The target is a DUF1330 domain-containing protein from Actinomycetota. Its binding site spans the end of a helix, neighbouring strands and the surrounding loops.

Target sequence: MTGLNVESDPLAKLVTRAGDGAIIVVNLVRLQPGKEEAHQSYLDAVGPILARHGGLPSYAGESLGTLIGEEHWDRVAITHYPSTQALHNFVTDPEFVALAPLRHDALEAGVVHVFRAP

Starting sequence of the 92-residue minibinder: DSPADARLSPGERRALARRLIDRIVELRREAYRLAGLPVPSEREARRFTRRLSLSHLKDIRNWYRIAVPILRQGGDPDTFDKAAKEYLDALA

In silico complex, binder last:
């Protein structure tokens, strides 16, 4: 077995690709039926945690629908971070980790994409 | 600190820190001006940076580089101010 844990760690690869640069994190979710309020409660709880790690939300909104393609998402949140280290510190914060059941209870599916910030 | 920063001499590290601090002061003052909020003096804007690592200085520089265009495009001043306080208080 030849170092596969490092190569299978998406966060480690993001650190390498981003260097010292700022990043944009796009969170797309599809909700379980009737979980709109529960998801909003999760977002309200997570906001202060991400802010103290340097997360800066720039957009959050509900889908109007899919124009092209077959994917469907209900909500998007776009948050900037000053570095991948800041993102790492956020996702490993015990207060954030403790909210995971609340997030999973509200979601049918989710994806987080990380982009280079200008 | 990054691998590249680890290779800097002590003099080079101090020079980089000074450059980062000057940029942070410039960006922070611009962000508050764009937000229509009281603009800190250069002395006030510089004060919190004195005890910070190069990694923290780079993060703060990047944070204000993110905030400035958001504010220029009509971002909410109160959201900016609250986020800045949360972030900087956490670094203390």
């Amino acid at each position: 077995m030849t170092g596969l844990n490092v190569e299978s760690d998406p966060l480690a690869k993001l650190v390498t690709r981003a260097g010292d640069g700022a990043i944009i994190v796009v969170n797309l979710v599809r909700l379980q039926p009737g979980k709109e309020e529960a998801h909003q409660s999760y977002l309200d709880a997570v906001g202060p945690i991400l802010a103290r790690h340097g997360g800066l939300p720039s957009y959050a909104g509900e889908s109007l629908g899919t124009l092209i393609g077959e994917e469907h998402w209900d909500r998007v949140a776009i948050t900037h971070y000053p570095s991948t280290q800041a993102l790492h510190n956020f996702v490993t914060d015990p207060e954030f980790v403790a909210l995971a059941p609340l997030r999973h209870d509200a979601l049918e599916a989710g994806v987080v994409h990380v982009f280079r910030a200008p | 600190d990054s691998p590249a920063d680890a290779r800097l001499s002590p003099g080079e590290r101090r020079a980089l820190a000074r450059r980062l601090i000057d940029r942070i002061v410039e960006l922070r003052r611009e962000a508050y001006r764009l937000a229509g909020l009281p603009v800190p003096s250069e002395r006030e804007a510089r004060r919190f940076t004195r005890r910070l690592s190069l990694s923290h200085l780079k993060d703060i520089r990047n944070w204000y580089r993110i905030a400035v265009p958001i504010l220029r495009q009509g971002g909410d001043p109160d959201t900016f101010d609250k986020a800045a306080k949360e972030y900087l208080d956490a670094l203390a």

All structures and outcomes described here come from computational prediction, not from measurement.

In the starting model, the binder engages the target through helices 4 and 5. On helix 4, Lys58 forms a salt bridge with target Asp20, Asp59 hydrogen-bonds to target Ser83, and Asn62 hydrogen-bonds to the target backbone at Asp20 and Pro82. Binder Trp63, Ile66 and Ile70 add nonpolar packing, while Glu86, Tyr87 and Ala90 on helix 5 lie along target Ala51 to Gly54. Each trial is compared with the baseline, the best design up to that point.

## Trial 1: Ile66Glu

Ile66Glu, in binder helix 4, is predicted to destabilize the complex severely and is discarded. Isoleucine rests against target Ala22 and His80, whereas the glutamate variant cannot be placed reliably on the target. With these neighbouring binder residues, the interface may be unable to offset the cost of trading a nonpolar side chain for a charge.

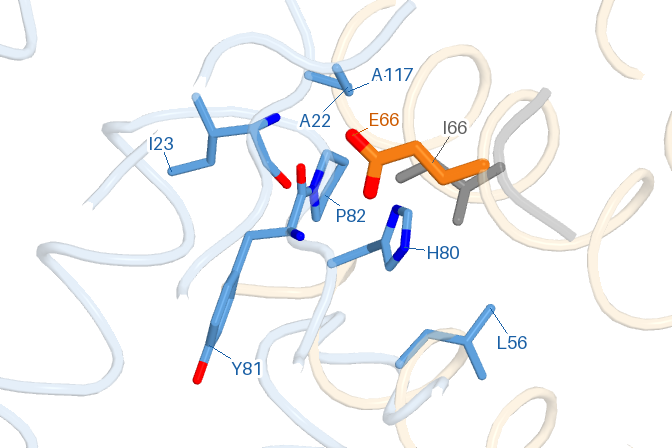
Ile66Glu overlaid on the earlier design's pose, with the old side chain in gray, the new one in orange and target residues, including Ala22, Leu56 and His80, in blue. Each close-up shows one of several predicted models, with close polar atoms joined by dashes; the text goes by what most predictions agree on, which may be fewer bonds.

## Trial 2: Ser2Met

The Ser2Met variant underperforms badly in silico and is dropped. Ser2, in a loop at the binder's N terminus, only grazes target Asp20, yet with methionine no dependable binding mode emerges. So marginal a contact does not explain so large a loss.

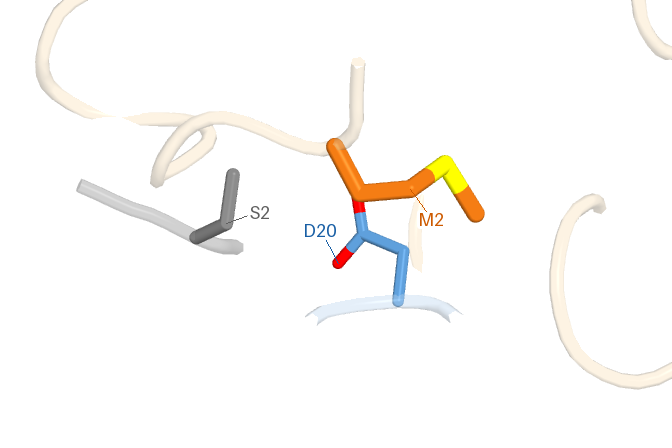
Ser2Met overlaid on the earlier design's pose, with target Asp20.

## Trial 3: Tyr87Asn

Tyr87Asn, in binder helix 5, is expected to reduce affinity greatly, so the starting design remains the baseline. The tyrosine lies against target His53 and Gly54, and with asparagine the modelled complex becomes uncertain. Glycine leaves the backbone accessible to a broad ring, and a short polar amide probably cannot cover the same surface.

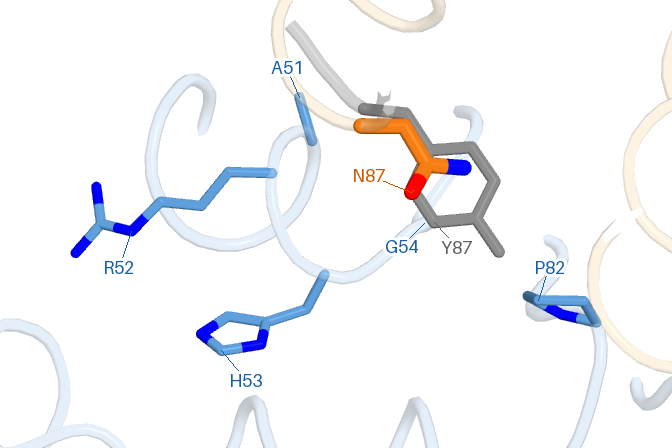
Tyr87Asn with target Ala51 to Gly54 and Pro82.

## Trial 4: Pro69Tyr

With Pro69Tyr in helix 4, the binder is predicted to bind more tightly, and this variant becomes the baseline. Proline makes no consistent target contact, but tyrosine reaches target His80, and binder Ile66 gains contact with target Leu56. The benefit may come from the added aromatic packing, from removing a proline that interrupts helical hydrogen bonding, or from both.

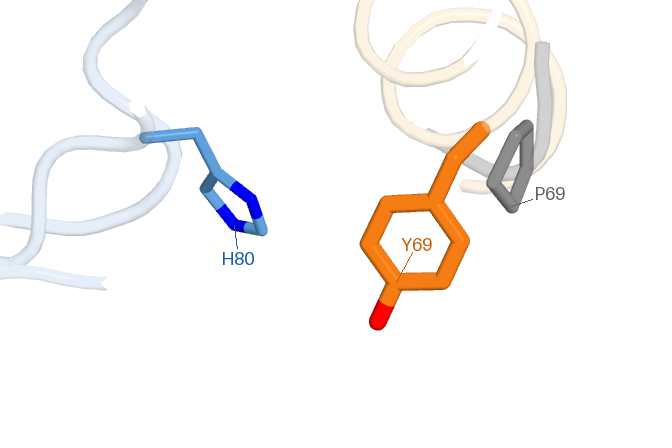
Pro69Tyr with target His80.

## Trial 5: Pro38Glu

Pro38Glu leaves predicted binding essentially unchanged and is not retained. Neither residue at this binder loop position engages the target persistently, which may be why the added charge and backbone freedom matter little.

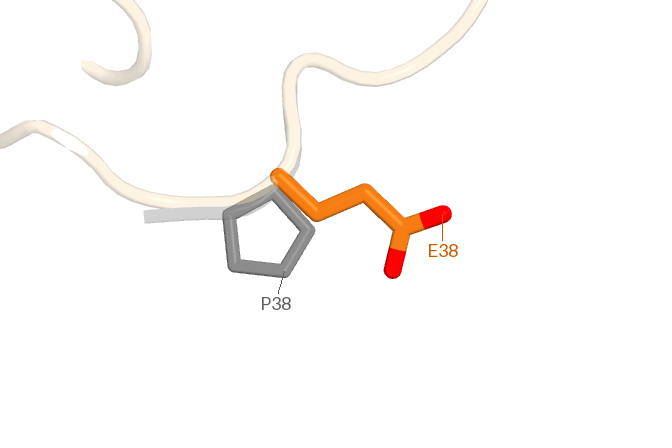
Pro38Glu, with no target residue near enough to be drawn.

## Trial 6: Thr79Phe

Thr79Phe, in binder helix 5, performs on a par with the baseline in silico and is set aside. Threonine has no stable target contact in this baseline, while phenylalanine meets target Pro57. An extra nonpolar contact here is apparently not enough to improve the interface.

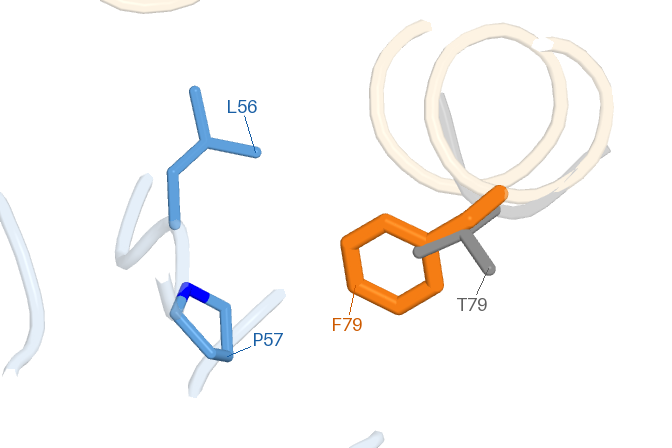
Thr79Phe with target Leu56 and Pro57.

## Trial 7: Ala90Met

No appreciable change in affinity is expected from Ala90Met, and it is not kept. Alanine, near the end of binder helix 5, already touches target Arg52. The longer, more flexible methionine meets the same residue and finds no new partner.

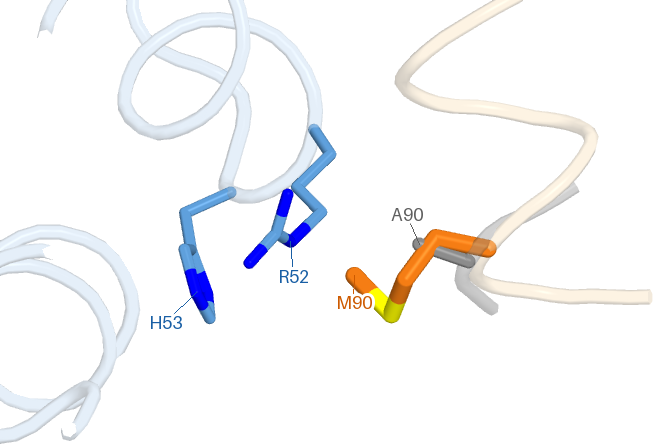
Ala90Met with target Arg52 and His53.

## Trial 8: Ala90Tyr

Ala90Tyr is predicted to leave the complex about as stable as before, so alanine stays. Tyrosine keeps the contact with target Arg52 and extends to target His53. The similar results for alanine, methionine and tyrosine suggest that this position tolerates bulk without rewarding it.

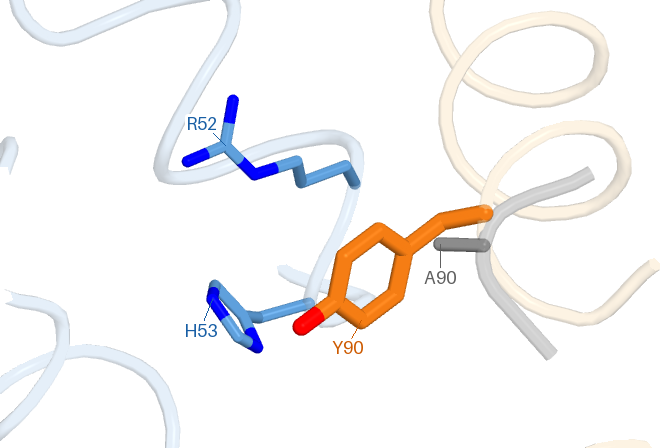
Ala90Tyr with target Arg52 and His53.

## Trial 9: Glu86His

Glu86His, in binder helix 5, has little effect on predicted binding and is not adopted. Glutamate contacts target Ala51, whereas histidine also reaches target Pro48 and Arg52, and binder Ile70 picks up target His80. Broader coverage of this target helix seems to bring no net benefit.

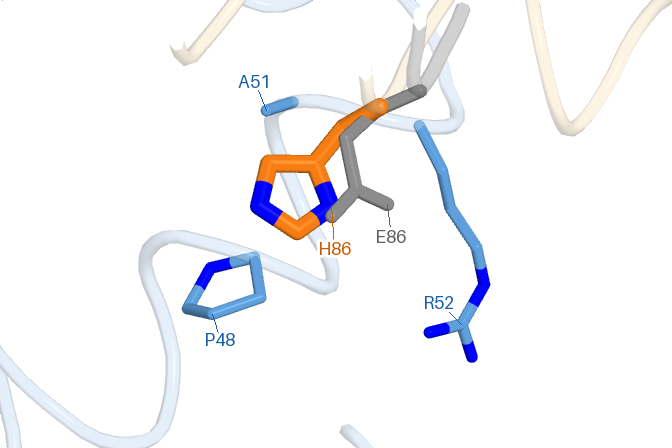
Glu86His with target Pro48, Ala51 and Arg52.

## Trial 10: Arg65Trp

Arg65Trp, in binder helix 4, is predicted to weaken binding sharply and is rejected. Arginine only brushes the target's C-terminal Pro118, and the tryptophan variant has no well-defined docking arrangement. A rigid indole may fit poorly where a flexible, charged chain is accommodated, although the light original contact does not establish a cause.

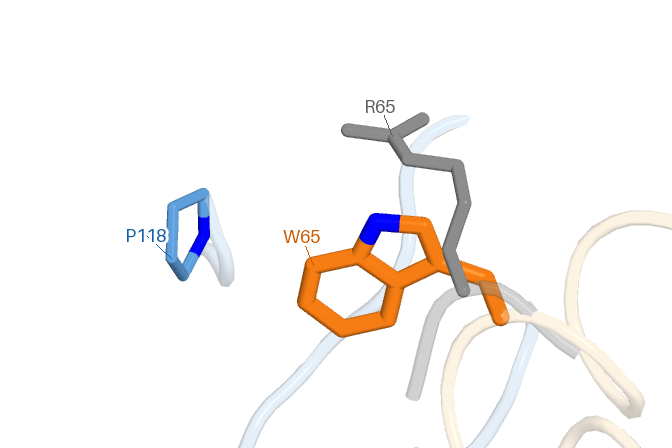
Arg65Trp overlaid on the earlier design's pose, with target Pro118.

## Trial 11: Tyr87Asp

The Tyr87Asp variant is predicted to bind far more weakly, and tyrosine is kept. Without the ring against target His53 and Gly54, the binder again cannot be positioned with confidence. Because neutral asparagine and charged aspartate both fare badly, lost aromatic packing is a likelier common cause than charge.

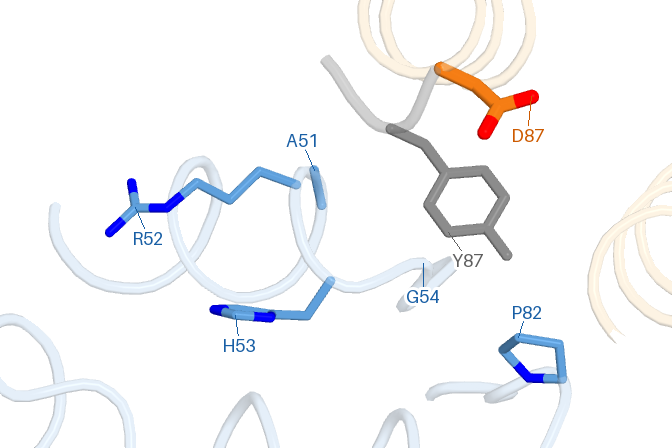
Tyr87Asp with target Ala51 to Gly54 and Pro82.

## Trial 12: Asp59His

Asp59His, in binder helix 4, underperforms in silico by a wide margin and is discarded. Histidine preserves the hydrogen bond to target Ser83, but its packing shifts from target Pro82 to Ser83 and Gln85. Elsewhere, binder Ile66, Tyr69 and Ile70 gain contacts with target Tyr81, Pro118 and His80, respectively. These additions do not rescue the variant, suggesting that aspartate's compact fit against Pro82, or its charge, matters more.

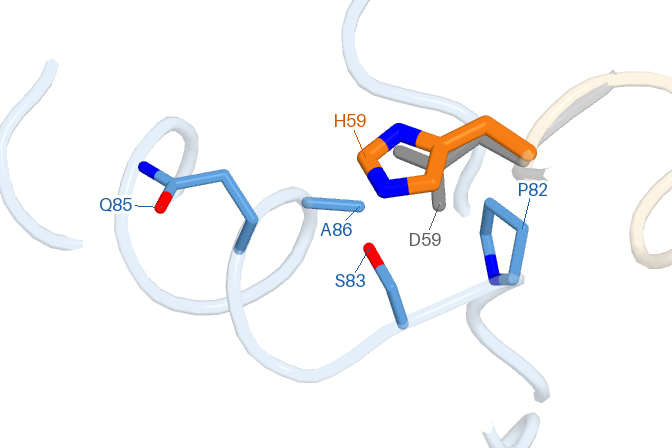
Asp59His with target Pro82, Ser83, Gln85 and Ala86.

## Trial 13: Leu34Ala

Expected affinity is about the same with Leu34Ala, which is not carried forward. The position lies in binder helix 2, where neither side chain maintains contact with the target. This result says little about the leucine's role in the binder's own stability.

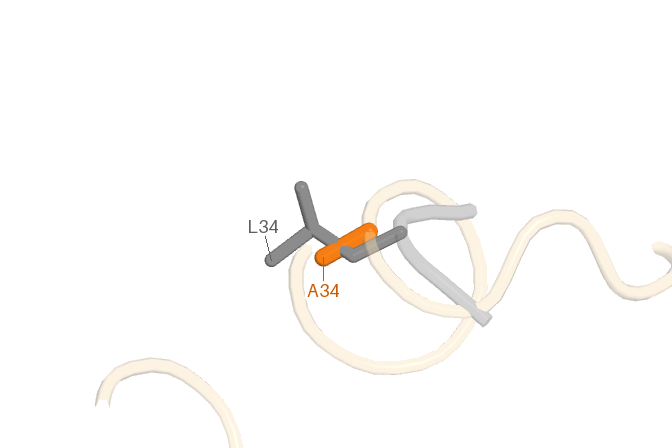
Leu34Ala, with no target residue near enough to be drawn.

## Trial 14: Trp63Phe

Trp63Phe, in binder helix 4, is predicted to stabilize the complex, making Trp63Phe/Pro69Tyr the baseline. Tryptophan hydrogen-bonds to the backbone of target Gly54 and sits against target Gly54, Leu56 and Pro82. Phenylalanine retains only the packing with Gly54 and Leu56. Meanwhile, binder Tyr69, Ile70 and Thr79 gain contacts with target Pro118, His80 and Pro57, respectively, and binder Ile66 loses target Leu56. The smaller ring may let the surrounding residues settle more favorably, outweighing the lost hydrogen bond.

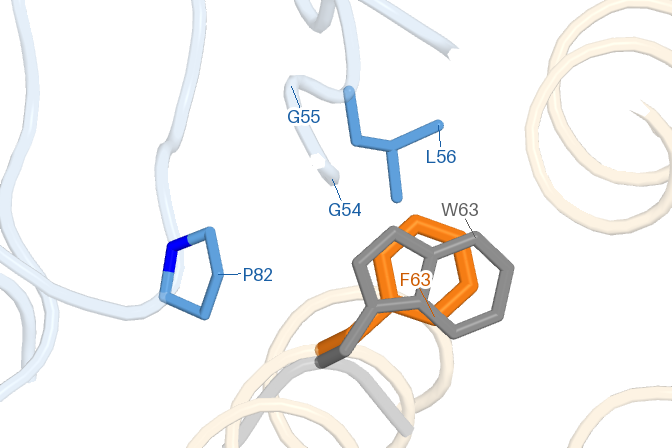
Trp63Phe with target Gly54, Gly55, Leu56 and Pro82.

## Trial 15: Ile66Glu

Ile66Glu, applied to the Trp63Phe/Pro69Tyr baseline, is expected to enhance affinity and is kept. Glutamate preserves isoleucine's packing against target Ala22 and His80 and adds a hydrogen bond to His80. Its methylene groups can supply nonpolar contact while its carboxylate accepts a hydrogen bond.

The same mutation is strongly unfavorable in trial 1, so its effect depends on the background. Phe63 and Tyr69 may position helix 4 so that the carboxylate finds a partner, but the trials do not show whether one or both are needed.

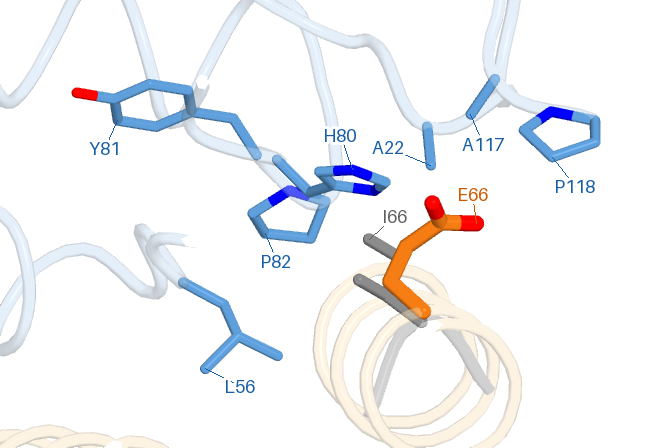
Ile66Glu with target residues including Ala22, Leu56, His80 and Pro118.

## Trial 16: Glu66Trp

Glu66Trp is predicted to weaken binding, so glutamate remains. Tryptophan contacts target Ile24, Leu56, His80 and Pro118 and hydrogen-bonds to target Ser58, but gives up the Ala22 contact and the hydrogen bond to His80. Binder Asn62 also loses its hydrogen bond to the backbone of target Asp20, and binder Tyr69 no longer touches target His80 or Pro118. The bulky indole appears to make its contacts at its neighbours' expense.

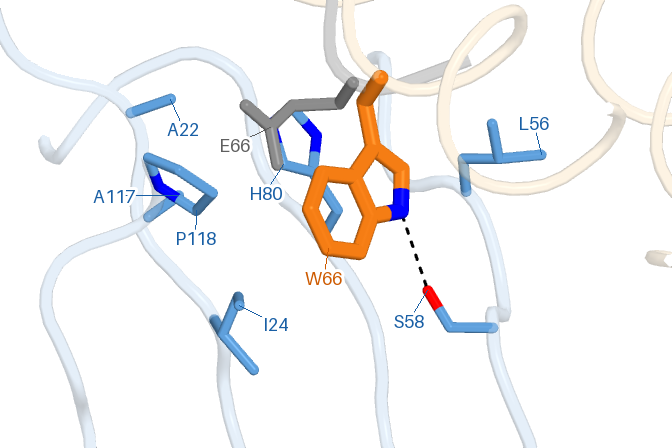
Glu66Trp with target residues including Ile24, Leu56, Ser58, His80 and Pro118.

## Final design and interface preferences

The best design is Trp63Phe/Ile66Glu/Pro69Tyr, which far outperforms the starting design in silico. All three mutations lie in helix 4.

Final sequence: DSPADARLSPGERRALARRLIDRIVELRREAYRLAGLPVPSEREARRFTRRLSLSHLKDIRNFYREAVYILRQGGDPDTFDKAAKEYLDALA

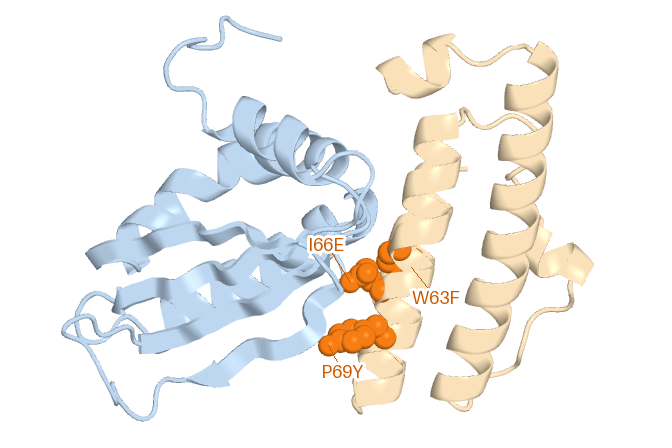
The final complex, with the target in pale blue, the binder in pale orange and the side chains changed by Trp63Phe/Ile66Glu/Pro69Tyr as orange spheres.

The predictions favor an interface carried mainly by binder helix 4. Its polar section pairs Lys58 with target Asp20, Asp59 with target Pro82 and Ser83, and Asn62 with the target backbone. Of these, only position 59 is tested, and aspartate is strongly preferred to histidine. Further along, the models favor phenylalanine over tryptophan at binder position 63, against target Gly54 and Leu56. Target His80 is best met by an aromatic Tyr69 and a hydrogen-bonding Glu66, alongside the unchanged, nonpolar Ile70, although the glutamate's benefit is seen only with Phe63 and Tyr69 present.

On binder helix 5, the predictions favor keeping the Tyr87 ring against target His53 and Gly54. The larger side chains tried at binder positions 79, 86 and 90 offer no clear gain, nor do the mutations away from the interface at 34 and 38. The models disfavor short polar residues at 87, histidine at 59, tryptophan at 65 or 66 and, for unclear reasons, methionine at 2. Overall, they reward side chains that fit the target while preserving their neighbours' interactions, and extra contacts alone are a poor guide to predicted affinity.